The surface covered by this antibody Fv was mostly helical and rich in arginine, with a hydrophobic patch and two acidic side chains set among the positive charges. It belonged to the PIN family toxin component of a toxin-antitoxin system from a Verrucomicrobiota bacterium. All structures here were predicted, and every binding outcome was computed from them rather than measured.

Target: MKRVVCDTNVILSGMLWNGAPRQVLARIEQGKHNLFTSRVLLEELDRVLRYSKFITIFGKAGLGRRDVLRWMVRNSTIVMAKPLDRPVVLADPSDDCVLACAVSASAEAVVSGDKHLLAIHSFRGIPILTTGRFLAVR

Starting design: VH: EVKLVESGGGLVKLGGSLKLSCAASGFTLSEYLTSWVRQTPEKRLELVAAIDPESGEKYYPDTVKGLFTISRDNAKNTLYLQMSRLKSEDTALYYCTRGDDSSIAEYGMAYWGQGTSVTVSS VL: DIVLTQSTSSLSASLGDRVTITCRASQDVDYELSWYQQRPDGTVKLLIYYSKILQSGVPSRFSGSGSGTDYSLTITNLEQEDIATYFCQQTADKSSPTFGGGTKLEIK

Structure prediction before any mutation:
């Protein structure tokens, strides 16, 4: 799975904690996967990083919001994501941006911890995997 | 529609003072990063003042620190630049700028006014 | 202060060409670099921020690249409306963001 998209929670967890999300980010840094993102997904990441709880958590880790955004810019390819024709994730419409990015990037996997995305299982031939399932593939 | 309209430029003598205004419309001034940028006759761009929307912290380059003051009047939705002890090097076209609607792009100056000209003469 | 050098001050090209404008920083700016277009009438437009993120409404024929101290703006399929001066800006030092000297693009 060379071409991948990660949801916001995978990025945040991987930057903060040891575990499967961290291992996903490490494989991306090593060049084993090409991470794709979009302007809309970067805007969501920035918005979440401005929450007071994340400011506090990242501050304790010695990181700022700009460090996370710089990591994304350094380690990803930015695509022009076309909006989906119709809403797909009715319970959380913001997750449609992850799917739109994955389709526009011709992604081979979406890596997510979001139960609404995971409940889809696959979208237009693109599997939606937990970090653990993703790491177990090859 | 976001608009920024500068005024208050003109001819001023060496050592003089001048206050520039930037009337903002289509947005609330205090919610965005706002700045003054000048373009010299040599076409060089230089930030001369900025004000952070959340903290109200003001930023100045060393070249104008202690000489220029950025301020805003939230009731009038107007940004100001007070300039003192003007030098020939301060001759420029002065732009008012605002950060982008998107918070990630706010470090960029997405909106610019038309500029107001300041000429410092001996 | 971080000095930005645009080594080419003026550049001529033909319609449909691909052009590349460079910007070198005196120290690592870690992708905190933006590109602006100033048209002949003086209007200024943000094109790219964070080195490679396209601003909303900017045509996809514009792109940005680079890392560390070396950055580039590329324009493909050059059009008449692209006659402008292009400036880079670093925001790595938020207390003293600086601009490059500009590159004037003309269509021959």
């Amino acid at each position: 799975m060379k071409r991948v998209v990660c949801d916001t929670n995978v990025i945040l967890s991987g930057m903060l904690w040891n575990g499967a999300p961290r291992q996903v980010l490490a494989r991306i840094e090593q060049g084993k996967h090409n991470l794709f993102t979009s302007r809309v997904l970067l805007e969501e990441l920035d918005r979440v990083l401005r929450y007071s709880k994340f400011i506090t958590i990242f501050g304790k880790a010695g990181l700022g919001r700009r460090d996370v955004l710089r990591w994304m810019v350094r380690n990803s390819t930015i695509v022009m994501a076309k909006p989906l024709d119709r809403p797909v994730v009715l319970a959380d419409p913001s997750d449609d941006c992850v799917l739109a990015c994955a389709v526009s990037a011709s992604a081979e996997a979406v890596v997510s911890g979001d139960k609404h995305l995971l409940a889809i299982h696959s979208f237009r031939g693109i599997p939606i995997l937990t970090t653990g399932r993703f790491l177990a593939v090859r | 529609e976001v608009k920024l309209v500068e005024s208050g430029g003109g001819l001023v003598k060496l050592g003089g003072s001048l206050k520039l205004s930037c009337a903002a419309s289509g947005f609330t001034l205090s919610e965005y990063l706002t700045s003054w940028v000048r373009q010299t006759p040599e076409k060089r761009l230089e930030l001369v003042a900025a004000i952070d929307p959340e903290s109200g912290e003001k930023y100045y380059p060393d070249t104008v620190k202690g000489l220029f003051t950025i301020s805003r009047d939230n009731a009038k939705n107007t940004l100001y630049l007070q300039m003192s002890r003007l030098k020939s090097e301060d001759t420029a076209l002065y732009y008012c700028t605002r950060g982008d609607d998107s918070s990630i792009a706010e470090y960029g100056m997405a909106y610019w006014g038309q500029g107001t000209s300041v000429t410092v003469s001996s | 202060d971080i000095v930005l050098t645009q080594s080419t001050s003026s550049l001529s090209a033909s319609l449909g060409d691909r052009v590349t404008i460079t910007c070198r920083a005196s120290q690592d700016v870690d992708y905190e670099l933006s590109w602006y277009q100033q048209r002949p009438d003086g209007t200024v437009k943000l094109l790219i921020y964070y080195s490679k993120i396209l601003q909303s409404g900017v045509p996809s024929r514009f792109s940005g690249s680079g890392s560390g101290t070396d950055y580039s703006l590329t324009i493909t399929n050059l059009e008449q409306e692209d006659i402008a001066t292009y400036f880079c800006q670093q925001t790595a030092d938020k207390s003293s963001p600086t601009f490059g000297g500009g590159t004037k693009l003309e269509i021959k």

Numbering runs sequentially along each chain, and binder residues are marked heavy or light. In the starting model, heavy Ile104 and light Tyr31, Tyr50, Lys52 and Ile53 covered the patch formed by target Leu42, Leu69, Val73 and Ile78. Around it, acidic binder residues paired with target arginines, while two CDR-H3 serines hydrogen-bonded to target Glu43 and Asp46. Each round was compared with the baseline, the best design up to that point.

Round 1 changed heavy Ile104 to Thr, light Tyr31 to Arg and light Leu54 to Ile. Computed binding went down sharply. Heavy Ile104 had rested against target Leu42, Glu43, Asp46 and Leu69, and light Tyr31 against target Val73 and Arg74, while light Leu54 only grazed target Arg39. The variant could not be placed reliably, so its contacts were unknown. Lost hydrophobic cover or a positive charge beside target Arg74 might have been responsible, but the changes could not be judged separately. None was kept.

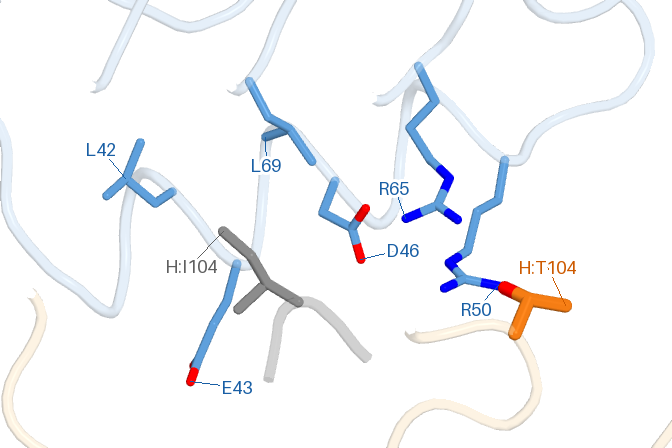
Heavy Ile104 to Thr is overlaid on the earlier pose near target Leu42, Glu43, Asp46 and Leu69, with the old side chain gray, the new one orange and target residues blue. Throughout, dashed lines are the polar contacts of just the one model drawn; only those that persist from model to model count as bonds in the text.

In round 2, light Thr91 to Asn in CDR-L3 left computed binding about level. Both residues hydrogen-bonded to target Arg66 through the backbone, which probably made the side chain's identity less important. The baseline stayed as it was.

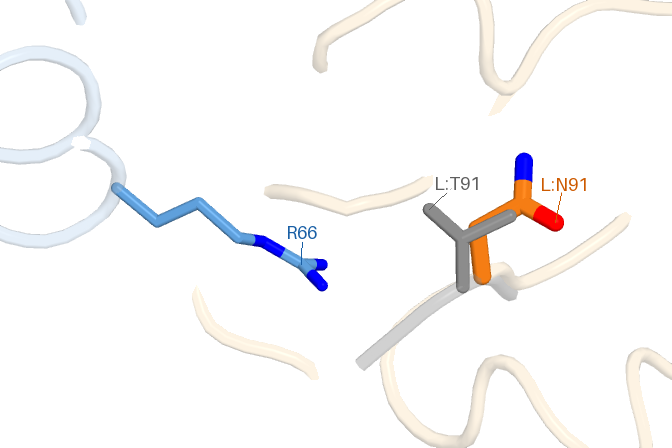
Light Thr91 to Asn is shown beside target Arg66.

Round 3 tried heavy Ser103 to Leu in CDR-H3, and the predicted effect was negative. Leucine still lay against target Arg50 but, having no hydroxyl, gave up the hydrogen bond to target Asp46. Light Glu32 also lost its packing against target Arg70, and light Thr91 its bond to target Arg66. A small hydrogen-bond donor seemed to suit this spot beside a carboxylate, and serine was retained.

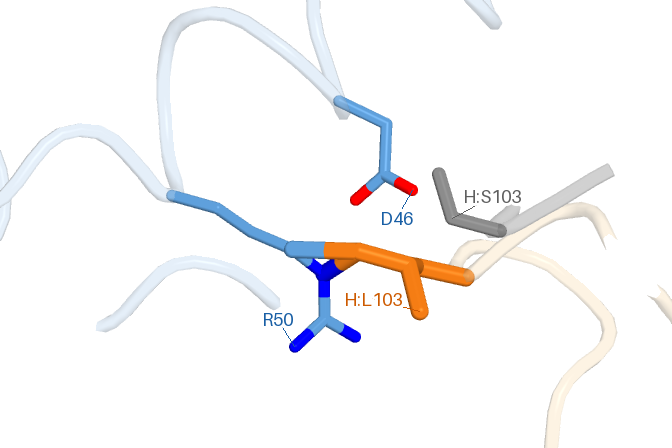
Heavy Ser103 to Leu is shown with target Asp46 and Arg50.

Light Tyr49 to Asn, a framework change, came in round 4 and made the design far less likely to bind, by the model. Tyrosine had hydrogen-bonded to target Arg39, and no dependable pose emerged without it. Asparagine can form hydrogen bonds too, but it probably lacked the reach and broad surface of the ring. The change was discarded.

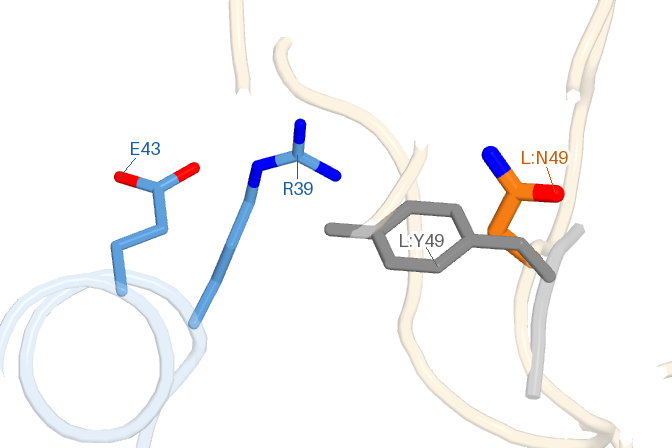
Light Tyr49 to Asn appears near target Arg39 and Glu43.

Round 5 changed heavy Ile104 to His, with a neutral predicted effect. Histidine traded the isoleucine's contacts for packing and a hydrogen bond with target Arg65. Heavy Tyr107 gained a bond to target Asp46, but heavy Asp101 came near that same negative charge, and the salt bridge from heavy Glu106 to target Arg50 disappeared along with some packing elsewhere. Gains and losses apparently cancelled, and the baseline kept isoleucine.

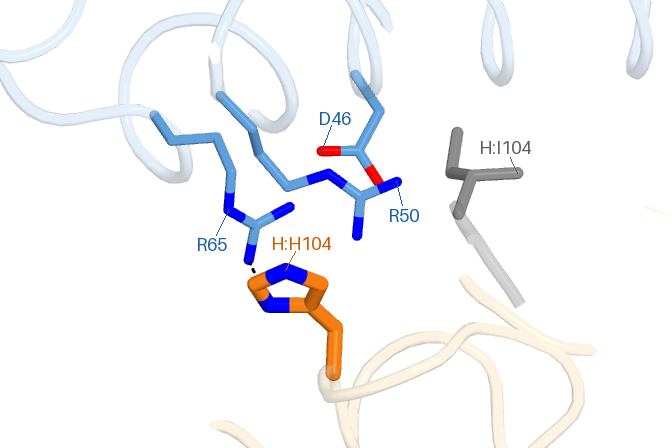
Heavy Ile104 to His is shown with target Asp46, Arg50 and Arg65, the old binder overlaid on the new pose.

Round 6 combined heavy Ser55 to Glu, heavy Ser103 to Leu and light Lys94 to Tyr. The set was expected to reduce affinity greatly. Heavy Ser55 had made no lasting contact, heavy Ser103 had bonded to target Asp46, and light Lys94 had sat against the like-charged target Arg66. The leucine, already unfavorable alone, plausibly contributed, but without a trustworthy pose the larger drop went unexplained. All three were set aside.

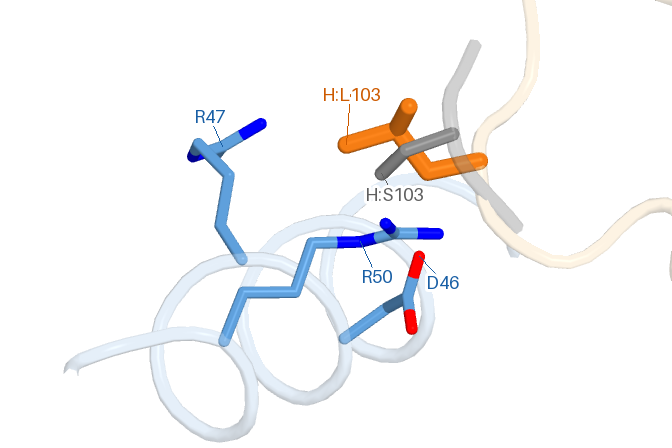
Heavy Ser103 to Leu appears among target Asp46, Arg47 and Arg50.

In round 7, the changes were heavy Ser102 to Tyr, light Tyr31 to Trp and light Lys94 to Thr. Their predicted effect was strongly negative. Heavy Ser102 had hydrogen-bonded to target Glu43, and larger rings there and beside target Val73 may have crowded the interface. That remained a guess, since the model settled on no clear arrangement and no change was isolated. The starting design remained the baseline.

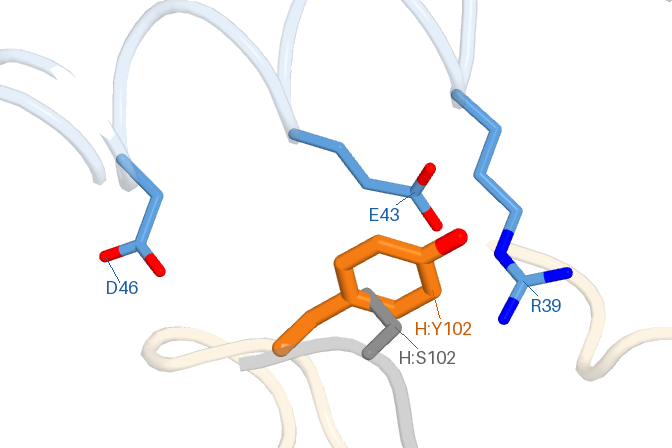
Heavy Ser102 to Tyr is overlaid on the earlier pose beside target Arg39, Glu43 and Asp46.

Round 8 changed light Tyr31 to Leu in CDR-L1, and computed binding went up. Leucine lay against target Val73 and Arg74 just as tyrosine had, and light Glu32 lost its packing against target Arg70, so the contacts alone did not explain the gain. A compact aliphatic side chain may have fitted better against the valine and the nonpolar stem of the arginine. This design became the baseline.

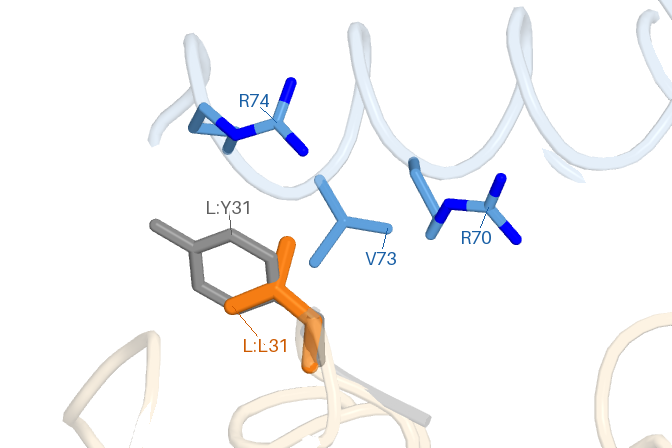
Light Tyr31 to Leu is shown with target Arg70, Val73 and Arg74.

Round 9 changed light Leu31 to Gly, which was expected to reduce affinity substantially. With no side chain, the position lost its hold on target Val73 and Arg74, and glycine may also have loosened the loop. The advantage of leucine therefore seemed to involve filling this space, beyond simply being smaller than tyrosine. Leucine stayed.

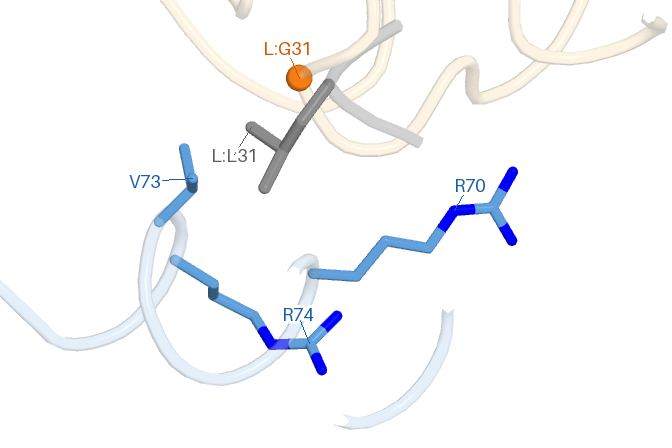
Light Leu31 to Gly is shown with target Arg70, Val73 and Arg74.

Round 10 brought together light Asp30 to His, light Leu54 to Ile and light Pro97 to Trp. By the model, the result was more likely to bind. Histidine stayed against target Arg70 but gave up the aspartate's salt bridges to target Arg70 and Arg74. Light Ile54 only brushed target Arg39, and light position 97 had no persistent contact before or after. Elsewhere, light Tyr50 gained packing against target Leu69 and Arg70, and the backbone of light Ala92 bonded to target Arg66. Exposed salt bridges compete with water, so closer seating of the light chain could have outweighed their loss, though no single change could be credited. All three entered the baseline.

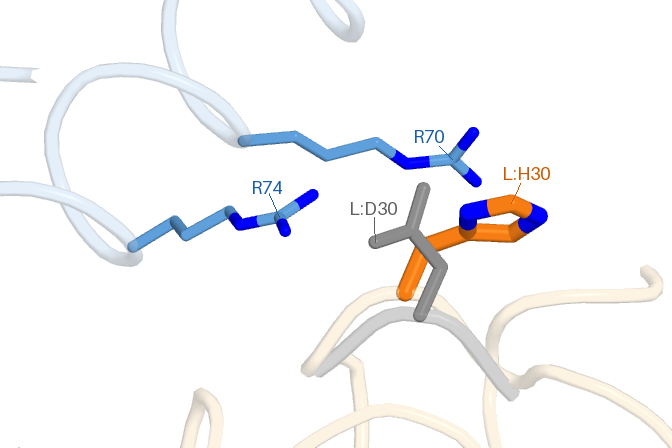
Light Asp30 to His appears beside target Arg70 and Arg74.

Heavy Asp101 to Glu, in round 11, was expected to leave affinity much the same. Neither acid engaged the target steadily from this CDR-H3 position. The salt bridge between heavy Glu106 and target Arg50 was lost, again without evident cost. The change was not carried forward.

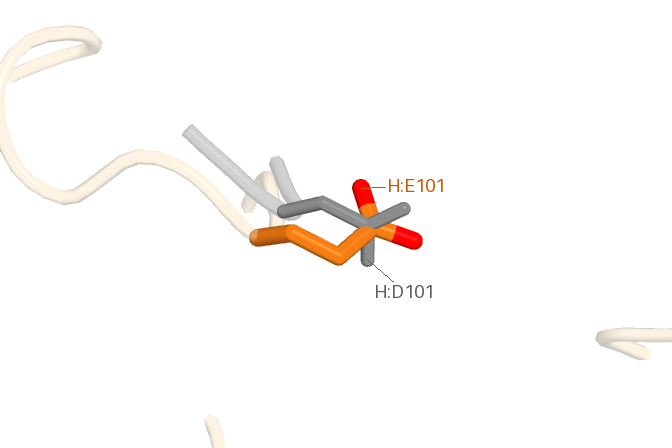
Heavy Asp101 to Glu is shown with no target residue near enough to draw.

Round 12 changed light Tyr50 to Met in CDR-L2, and computed binding held about steady. Methionine preserved the packing against target Leu69, Arg70 and Val73 and reached target Arg66, but lost the hydrogen bond to the target Arg70 backbone. CDR-H3 gained some contacts and shed others, including the heavy Glu106 salt bridge, and light Ala92 lost its bond. Nonpolar bulk appeared to be the main need here. The baseline kept tyrosine.

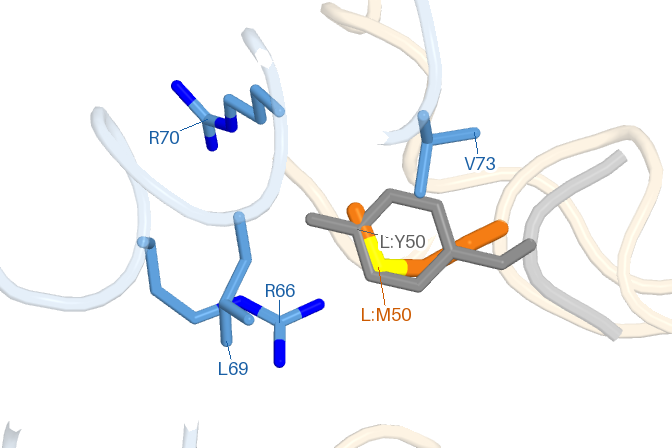
Light Tyr50 to Met is shown among target Arg66, Leu69, Arg70 and Val73.

Round 13 tried light Leu31 to Ser, light Ile54 to Leu and light Lys94 to Gly, and computed binding went down. Serine scarcely reached target Val73 and Arg74, and glycine lost the lysine's faint contact with target Arg66. The light Leu54 backbone and light Ser56 gained hydrogen bonds to target Arg39, while heavy Glu106 lost its salt bridge. Weaker packing at light position 31 would agree with round 9, although it was not isolated here. The set was dropped.

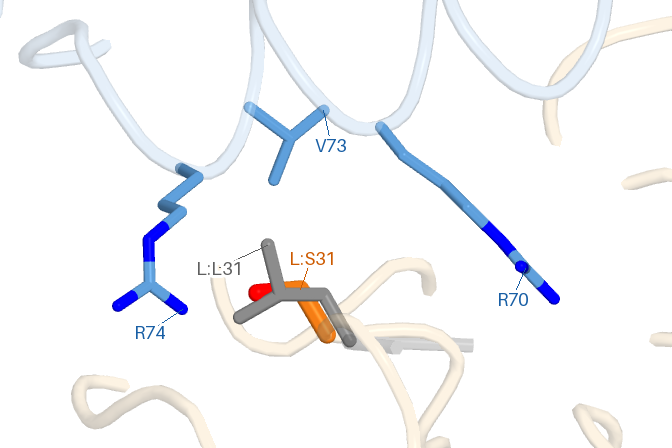
Light Leu31 to Ser appears with target Arg70, Val73 and Arg74.

In round 14, heavy Lys58 to Thr had essentially no predicted effect. This CDR-H2 position made no sustained contact with either side chain, so its charge probably mattered little to the target. Lysine remained.

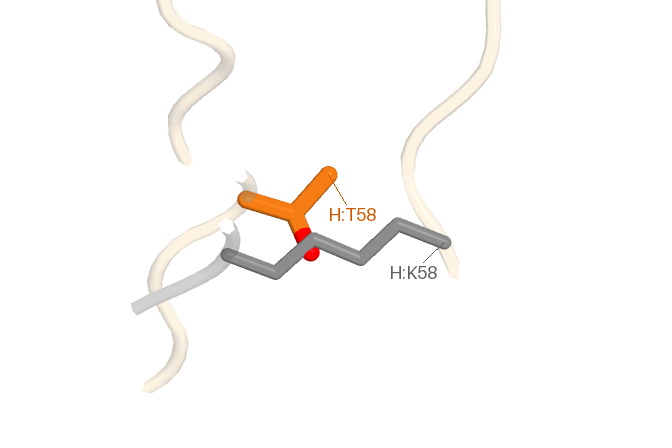
Heavy Lys58 to Thr is shown without any target residue in drawing range.

Round 15 changed light Ser56 to Gln, leaving the design about as likely to bind, by the model. Both residues only skimmed target Arg39 from the edge of CDR-L2, and the longer side chain found no new partner. The baseline was unchanged.

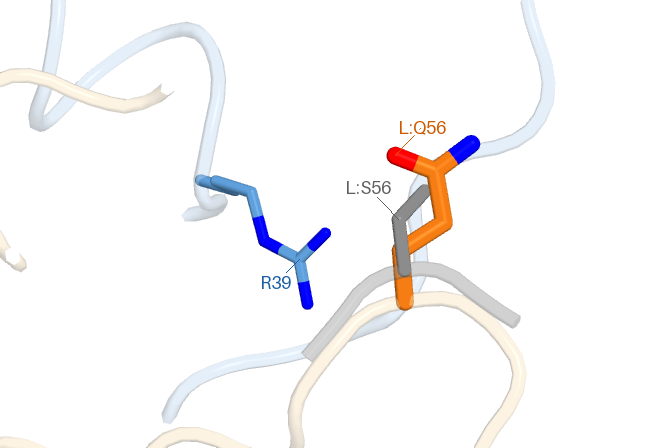
Light Ser56 to Gln is shown near target Arg39.

The best design overall was the one from round 10, carrying light Asp30 to His, Tyr31 to Leu, Leu54 to Ile and Pro97 to Trp with the original heavy chain. Its computed binding was far above that of the start, though confidence in its predicted interface was only moderate.

Final design: VH: EVKLVESGGGLVKLGGSLKLSCAASGFTLSEYLTSWVRQTPEKRLELVAAIDPESGEKYYPDTVKGLFTISRDNAKNTLYLQMSRLKSEDTALYYCTRGDDSSIAEYGMAYWGQGTSVTVSS VL: DIVLTQSTSSLSASLGDRVTITCRASQDVHLELSWYQQRPDGTVKLLIYYSKIIQSGVPSRFSGSGSGTDYSLTITNLEQEDIATYFCQQTADKSSWTFGGGTKLEIK

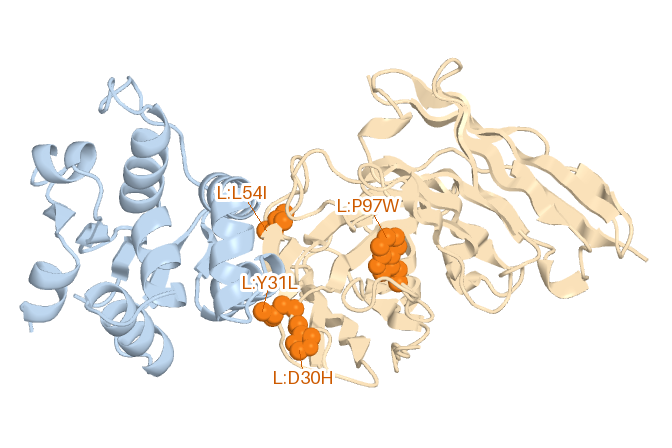
The whole final complex is shown with the target pale blue, the binder pale orange and the side chains that differ from the start as orange spheres.

Taken together, the predictions favored nonpolar cover over the target's hydrophobic patch. Leucine was the best residue tried at light position 31, against target Val73 and Arg74. Tyrosine or methionine served at light position 50, with light Lys52 and Ile53 covering target Ile78. Heavy Ile104 lay over target Leu42 and Leu69, although histidine was tolerated with different contacts.

Around that core, the favored design kept well-placed hydroxyls: light Tyr49 for target Arg39, and heavy Ser102 and Ser103 for target Glu43 and Asp46. Heavy Asp100 paired with target Arg39 and light Glu32 with target Arg66 and Arg70, though neither acid was varied, while the salt bridges of light Asp30 and heavy Glu106 appeared dispensable. The predictions argued against stripping the side chain from light position 31, shortening light Tyr49 to Asn, or changing heavy Ser103 to Leu. Less certainly, because they appeared only in combinations, arginine, tryptophan or serine at light position 31, tyrosine at heavy position 102 and threonine at heavy position 104 were also choices to avoid.